A tyrosine on a strand of the target, an HTH LytTR-type domain-containing protein, marked a site that also took in a lysine-rich stretch and the nonpolar end of the chain. Nothing here was measured: all structures and outcomes were computational predictions.

Target sequence: MLSVALNERTMYEDFDLEKEILYFKVGAEGLVSLHAHHFSRKVQLSPTDLKALMKRKGYYAISSSCYINLSRIRAIISGVVYFDSDRNSSKMLTVSKRTEQKLKQLLAL

Starting minibinder: SNSGKDQKRNAFSGLLHIVRRRIKEIRASGKVDPKVIRRLRRQLDTMKELAKEVGNEKMLELYLAIREEVEALQ

Computed backbone of the complex, before any changes:
């Protein structure tokens, strides 16, 4: 059921994980930061909801705490992931050399 | 492991979305760049391997359908 339907919905609006979110980071005790081009939001997830989020199709774990939306990657250059959006305000994510190589091979970049 | 298969399913879904979007762009532009087609083919090969490694019949069906769409661009 989790397709962004969070328990704190009264405090947050639904997020489009496929179209708006670029990567998310999992913190302590179910705290998750969702990163879009123009904003970041923290949400508190139950263990069940967190597990479902970590299995979300199209999101790929690049570390124990960071999950990246593969279809939103535009380019990976010198350890930096650039996300596909309008070109005026691209968000960037720094990754290890190993992660860069793995993503490039996976995506044929 | 199960987490490994979840990663593979996630990767497959991401690639499927990427390939579908690129097909749409090629159809809209009418430009068929050989370098782009080669990249699509590499992405398809990866999708095929992911579907085989997971052993999921639906993933294989999706792969075959999208492979056919890519072949039709040529």

On the binder's first helix, Gln7 and Ala11 lay against target Tyr60, while Gln7, Asn10 and Arg21 hydrogen-bonded to the target's backbone. From the second helix, Arg39, Arg42 and Gln43 bonded to the backbone near the target's C-terminus.

With isoleucine in place of Leu15, the first candidate was predicted to bind about as well as the starting design, which was kept. On the first helix, leucine had rested against target Leu106 and Leu107, whereas isoleucine reached only Leu106. Binder Asp6 also lost its salt bridge to target Lys55. Neither loss seemed to matter much.

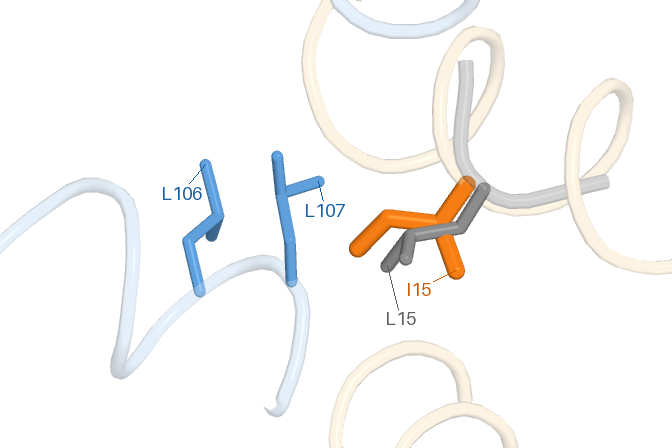
Isoleucine in place of Leu15, with the old side chain gray, the new one orange, and target Leu106 and Leu107 blue. Dashes in these pictures mark polar contacts in a single prediction; the description keeps to bonds found in a majority of the models.

The computed verdict on leucine in place of Gln43 was a probable gain in affinity. This second-helix glutamine had hydrogen-bonded to the backbone of target Leu107; leucine instead nestled against Leu107 and Ala108, a nonpolar patch that plausibly suited it better. Binder Arg39 picked up a bond to the Leu107 backbone, perhaps compensating, though it stopped leaning on Ala108, and binder Leu15 lost touch with Leu107. This became the best design so far.

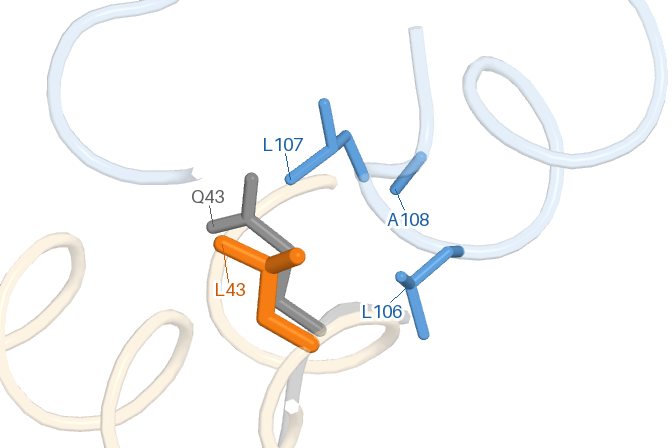
Leucine in place of Gln43, beside target Leu106, Leu107 and Ala108.

Introduced into that design, glutamate in place of Asn2 and lysine in place of Arg42 produced no net change in predicted binding. Asn2 had only grazed target Lys55, and glutamate found no lasting partner. Lysine lay against target Ala108 as arginine had, suggesting that either long side chain could serve. Binder Arg21 gained a salt bridge to target Asp84, but neither edit was kept.

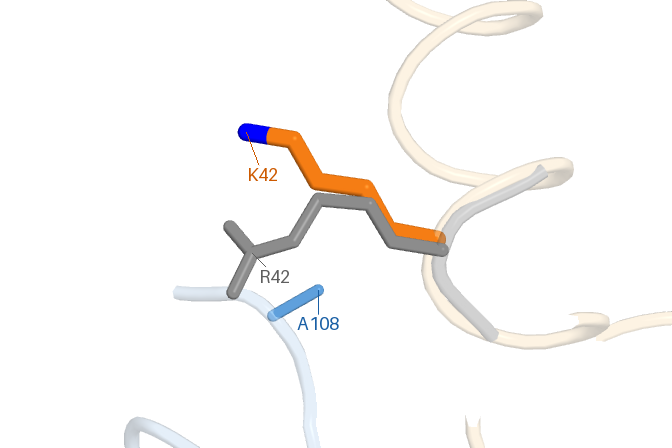
Lysine in place of Arg42, beside target Ala108.

With phenylalanine in place of Ala11, recognition of the target was expected to deteriorate sharply. The alanine's methyl group had fitted against target Tyr60 and Leu106, and the candidate could not be placed reliably on the target. An aromatic ring might seem a natural partner for those residues, but there was probably no room for one. Alanine stayed.

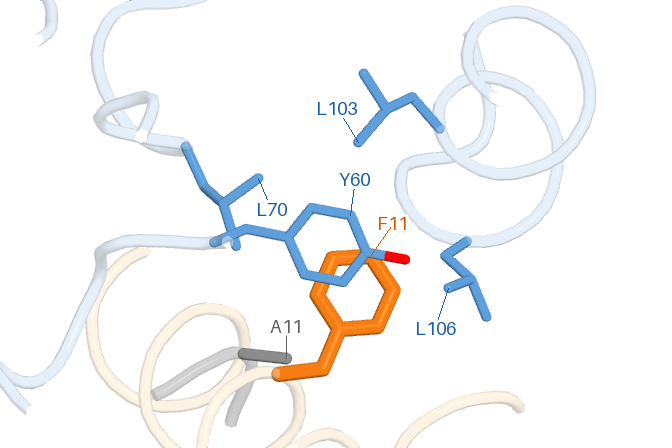
Phenylalanine in place of Ala11, among target Tyr60, Leu70, Leu103 and Leu106.

Aspartate in place of Gln7 and threonine in place of Ser13 were evaluated together, and the binding prediction was strongly unfavorable. Gln7 had lain against target Tyr60 and Ala61 and bonded to the Ala61 backbone; the shorter, charged aspartate kept none of this. Threonine retained serine's contact with target Lys57 and added Gly58, while binder Arg21 came close to the like charge of target Arg72. Losing the glutamine was a plausible cause, though the edits were not separated. Both were discarded.

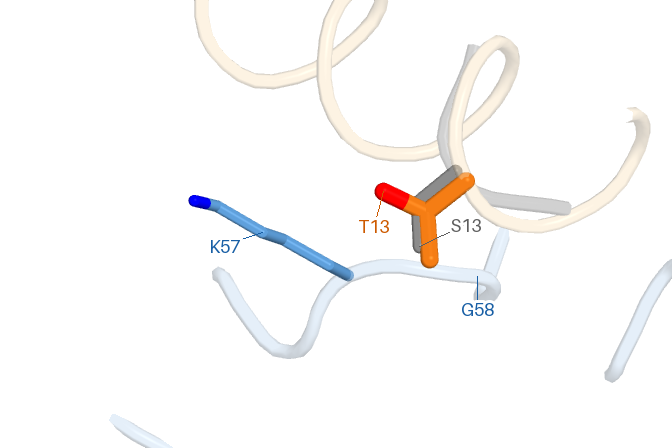
Threonine in place of Ser13, beside target Lys57 and Gly58.

With glutamate in place of Ala11, the binder was predicted to fall far short of the best design so far, and the edit was dropped. No dependable bound arrangement emerged. Alanine's spot against target Tyr60 and Leu106 would likely be a costly place to bury a charge, and together with the phenylalanine result, this suggested a limit on size.

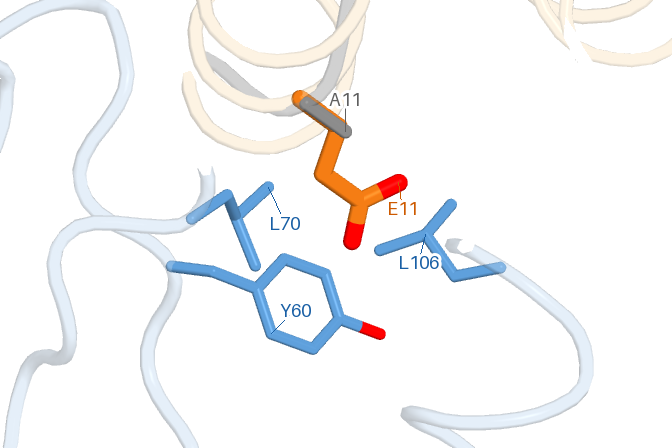
Glutamate in place of Ala11, overlaid on the earlier design's pose near target Tyr60, Leu70 and Leu106.

The computed reading of serine in place of Arg9 was probably no real difference in affinity. Neither side chain held a steady contact with the target from this first-helix position. The salt bridge between binder Arg21 and target Asp84 appeared again, still without evident benefit, and Arg9 was retained.

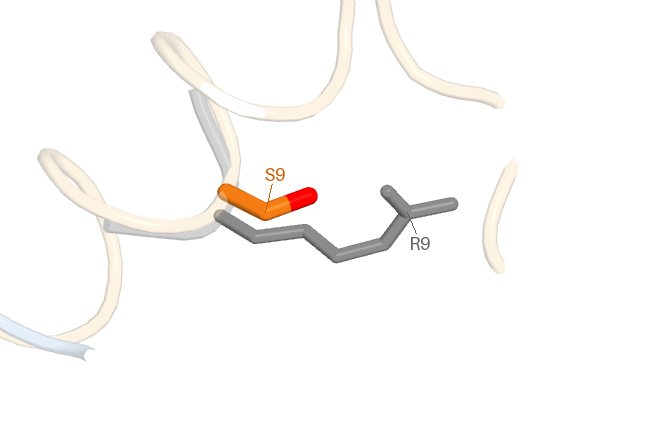
Serine in place of Arg9, with no target residue near enough to show.

Introduced into the best design so far, arginine in place of Lys24 left modelled binding about the same and was not adopted. The edit preserved a positive charge on the first helix, and neither residue engaged the target, so there was presumably little to gain or lose.

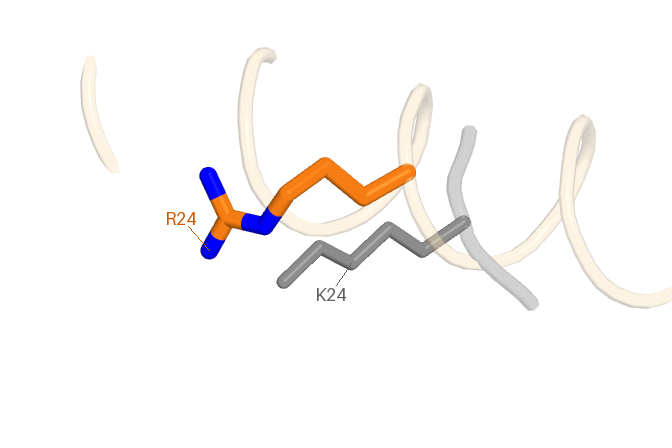
Arginine in place of Lys24, with no target residue within drawing range.

Given tyrosine in place of Asp6 and threonine in place of His17, recognition of the target was expected to improve. Both sat on the first helix. Tyrosine kept aspartate's contact with target Lys55, and its ring may have offered a broader surface to the lysine's hydrocarbon stem. His17 had touched target Glu18 and Ser71 and hydrogen-bonded to Glu18; threonine kept only the Ser71 contact. The contacts did not explain the gain, and neither edit could be credited alone. Both were carried forward, joining Leu43 in the best design so far.

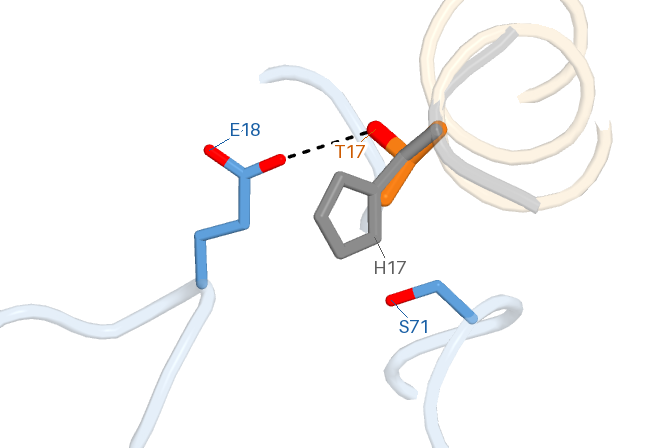
Threonine in place of His17, beside target Glu18 and Ser71.

Alanine in place of Gly14 and leucine in place of Arg39 were assessed as a pair, and the computed effect on binding was very unfavorable. Gly14, on the first helix, had skimmed target Gly58, Leu70 and Ser71, while Arg39 had bonded to the backbone of target Leu107 and Ala108. The candidate gave no trustworthy complex and was set aside. An added methyl group may have crowded a close approach, and leucine's side chain cannot donate hydrogen bonds; either or both could have been responsible.

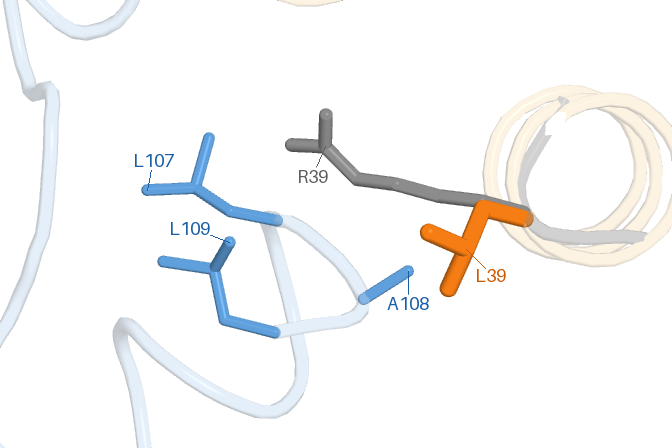
Leucine in place of Arg39, superimposed on the earlier design's pose beside target Leu107, Ala108 and Leu109.

With lysine in place of Arg21 and valine in place of Leu43, the binder was predicted to underperform the best design so far by a wide margin. Arginine's hydrogen bond to the backbone of target Ser71 disappeared, and lysine merely brushed Ser71 and Asp84. Valine scarcely reached target Leu107 and Ala108, where leucine had sat snugly. Both edits preserved chemical character but shortened the side chain, so lost reach was a likely explanation. Neither was kept.

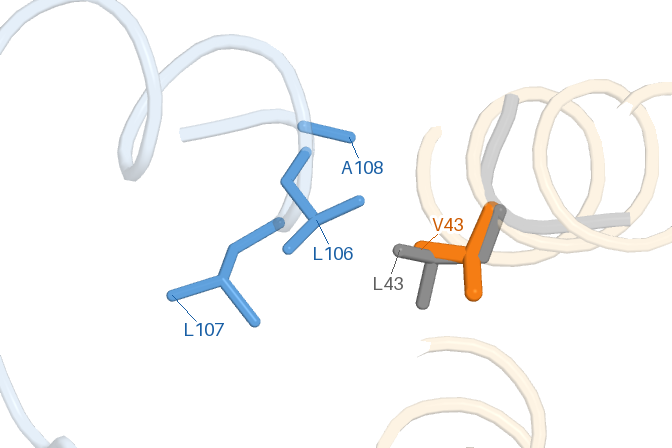
Valine in place of Leu43, beside target Leu106, Leu107 and Ala108.

For lysine in place of Arg67, the prediction was probably no real change in affinity. This position lay on the third helix, where neither residue made lasting contact with the target. The best design so far stood.

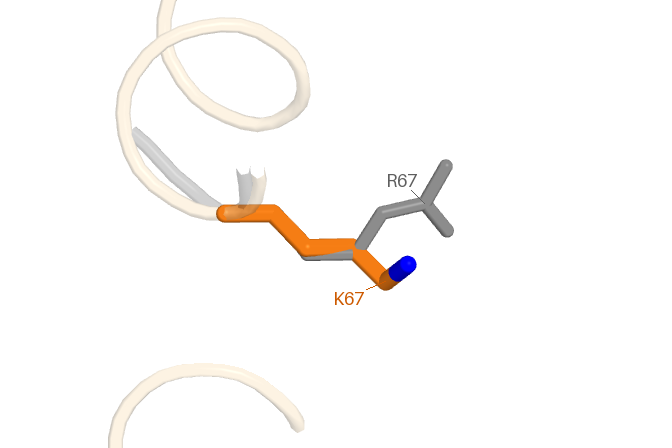
Lysine in place of Arg67, with no target residue close enough to appear.

Introduced on its own, glutamine in place of Arg39 produced a loss in predicted binding. The hydrogen bonds to the backbone of target Leu107 and Ala108 gave way to a faint touch on Ala108, and a new bond from binder Asn10 to the backbone of target Met54 did not make up the difference. Glutamine can donate hydrogen bonds, but it probably lacked the length or positive charge suited to these carbonyls. Arg39 stayed.

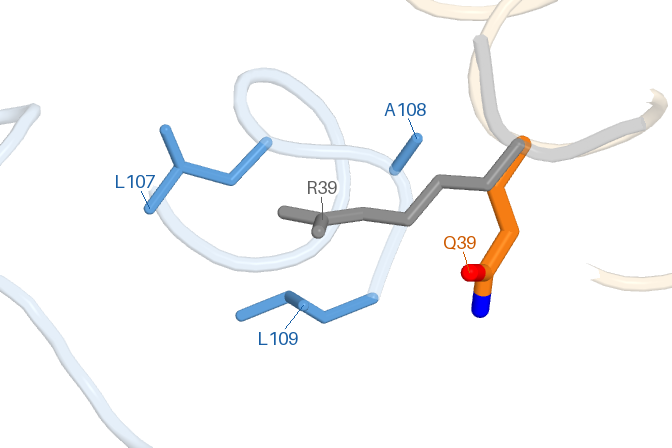
Glutamine in place of Arg39, beside target Leu107, Ala108 and Leu109.

With serine in place of Arg9 and arginine in place of Leu64, recognition was expected to continue essentially unaltered. By now Arg9 had a hydrogen bond to the backbone of target Lys55, which serine lost, so that bond looked dispensable. Position 64, on the third helix, had no steady target partner before or after. The pair was not carried forward.

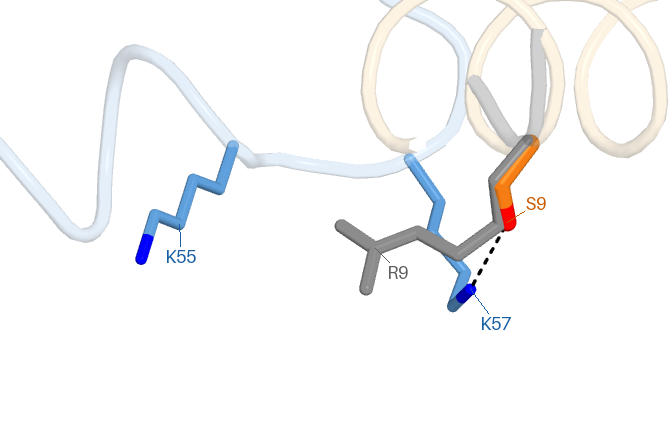
Serine in place of Arg9, near target Lys55 and Lys57.

Glutamate in place of Asn2 and phenylalanine in place of Leu50 were evaluated for their effect on binding, and the computed call was neutral. Position 2 stayed disengaged. On the second helix, phenylalanine reached target Leu106, which leucine had not steadily touched. An added nonpolar contact was evidently no guarantee of improvement, and both edits were left behind.

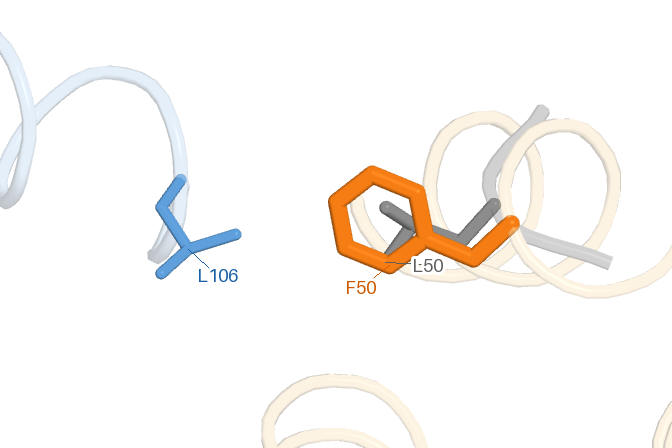
Phenylalanine in place of Leu50, beside target Leu106.

Carrying isoleucine in place of Arg39 and lysine in place of Arg42, the candidate was predicted to bind far less well than the best design so far and was rejected. Isoleucine lost the backbone bonds to target Leu107 and Ala108 and hardly met Ala108 at all. Lysine preserved position 42's contact with Ala108, and binder Asn10 settled against target Tyr59. Since Lys42 had been tolerated in an earlier pair, suspicion fell on the loss of Arg39, though isoleucine was never tried alone.

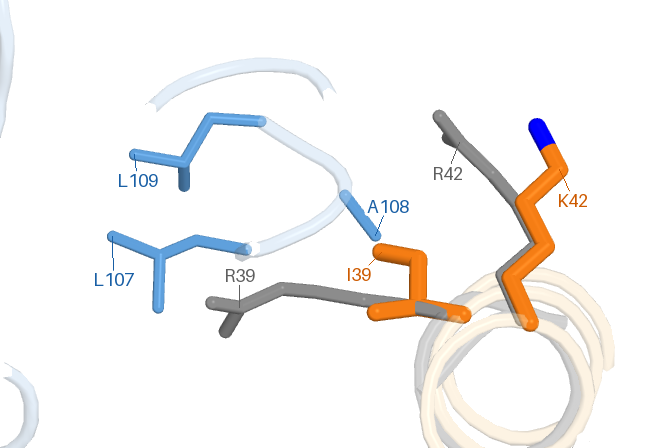
Isoleucine in place of Arg39 and lysine in place of Arg42, beside target Leu107, Ala108 and Leu109.

Introduced into the best design so far, arginine in place of Leu15 and isoleucine in place of Arg42 produced a large loss in predicted binding. Leu15 had rested on target Leu106 and Arg42 on target Ala108, but the candidate's position on the target was too uncertain to assign contacts. A charge beside the target's leucines, a shorter branched side chain at position 42, or both might have been to blame. Neither edit was kept.

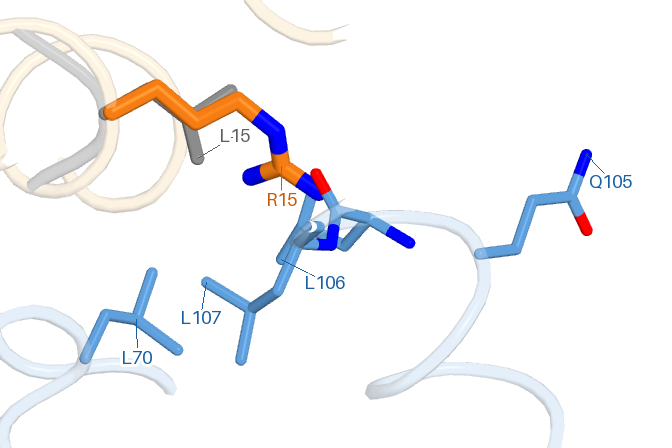
Arginine in place of Leu15, overlaid on the earlier design's pose near target Leu70, Gln105, Leu106 and Leu107.

The best design overall carried tyrosine in place of Asp6, threonine in place of His17 and leucine in place of Gln43. It was predicted to bind far better than the starting design, with a confidently modelled interface.

Final sequence: SNSGKYQKRNAFSGLLTIVRRRIKEIRASGKVDPKVIRRLRRLLDTMKELAKEVGNEKMLELYLAIREEVEALQ

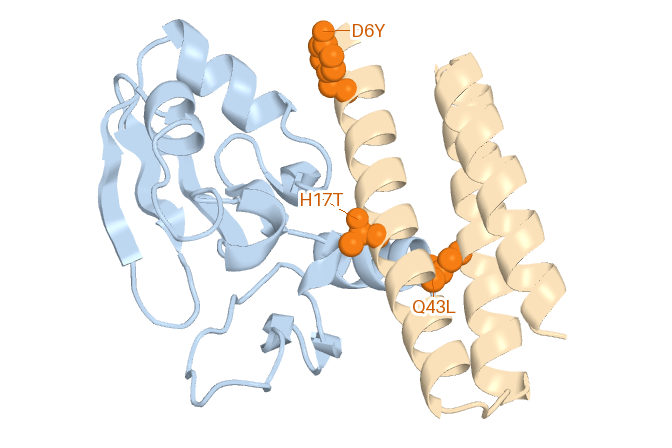
The whole final complex, with the target pale blue, the binder pale orange, and the changed side chains Tyr6, Thr17 and Leu43 as orange spheres.

The predictions favored a binder that combined closely fitted nonpolar side chains with long polar ones reaching the target's backbone. On the first helix, that meant a small Ala11 against target Tyr60 and Leu106, and leucine or isoleucine at position 15. Binder Gln7, Asn10 and Arg21 supplied backbone hydrogen bonds, although Asn10 was never edited and the other two changed only in pairs. Tyr6 and Thr17 were favored together, facing target Lys55 and Ser71. On the second helix, the predictions favored Leu43 against target Leu107 and Ala108, Arg39 bonding to their backbone, and arginine or lysine at position 42.

They disfavored bulk or charge at binder position 11, and every candidate that gave up Arg39. On the weaker evidence of paired edits, they also cautioned against shortening Gln7, Arg21 or Leu43, enlarging Gly14, or putting a charge at position 15. The edits tried at binder positions 2, 9, 24, 50, 64 and 67 offered no predicted advantage.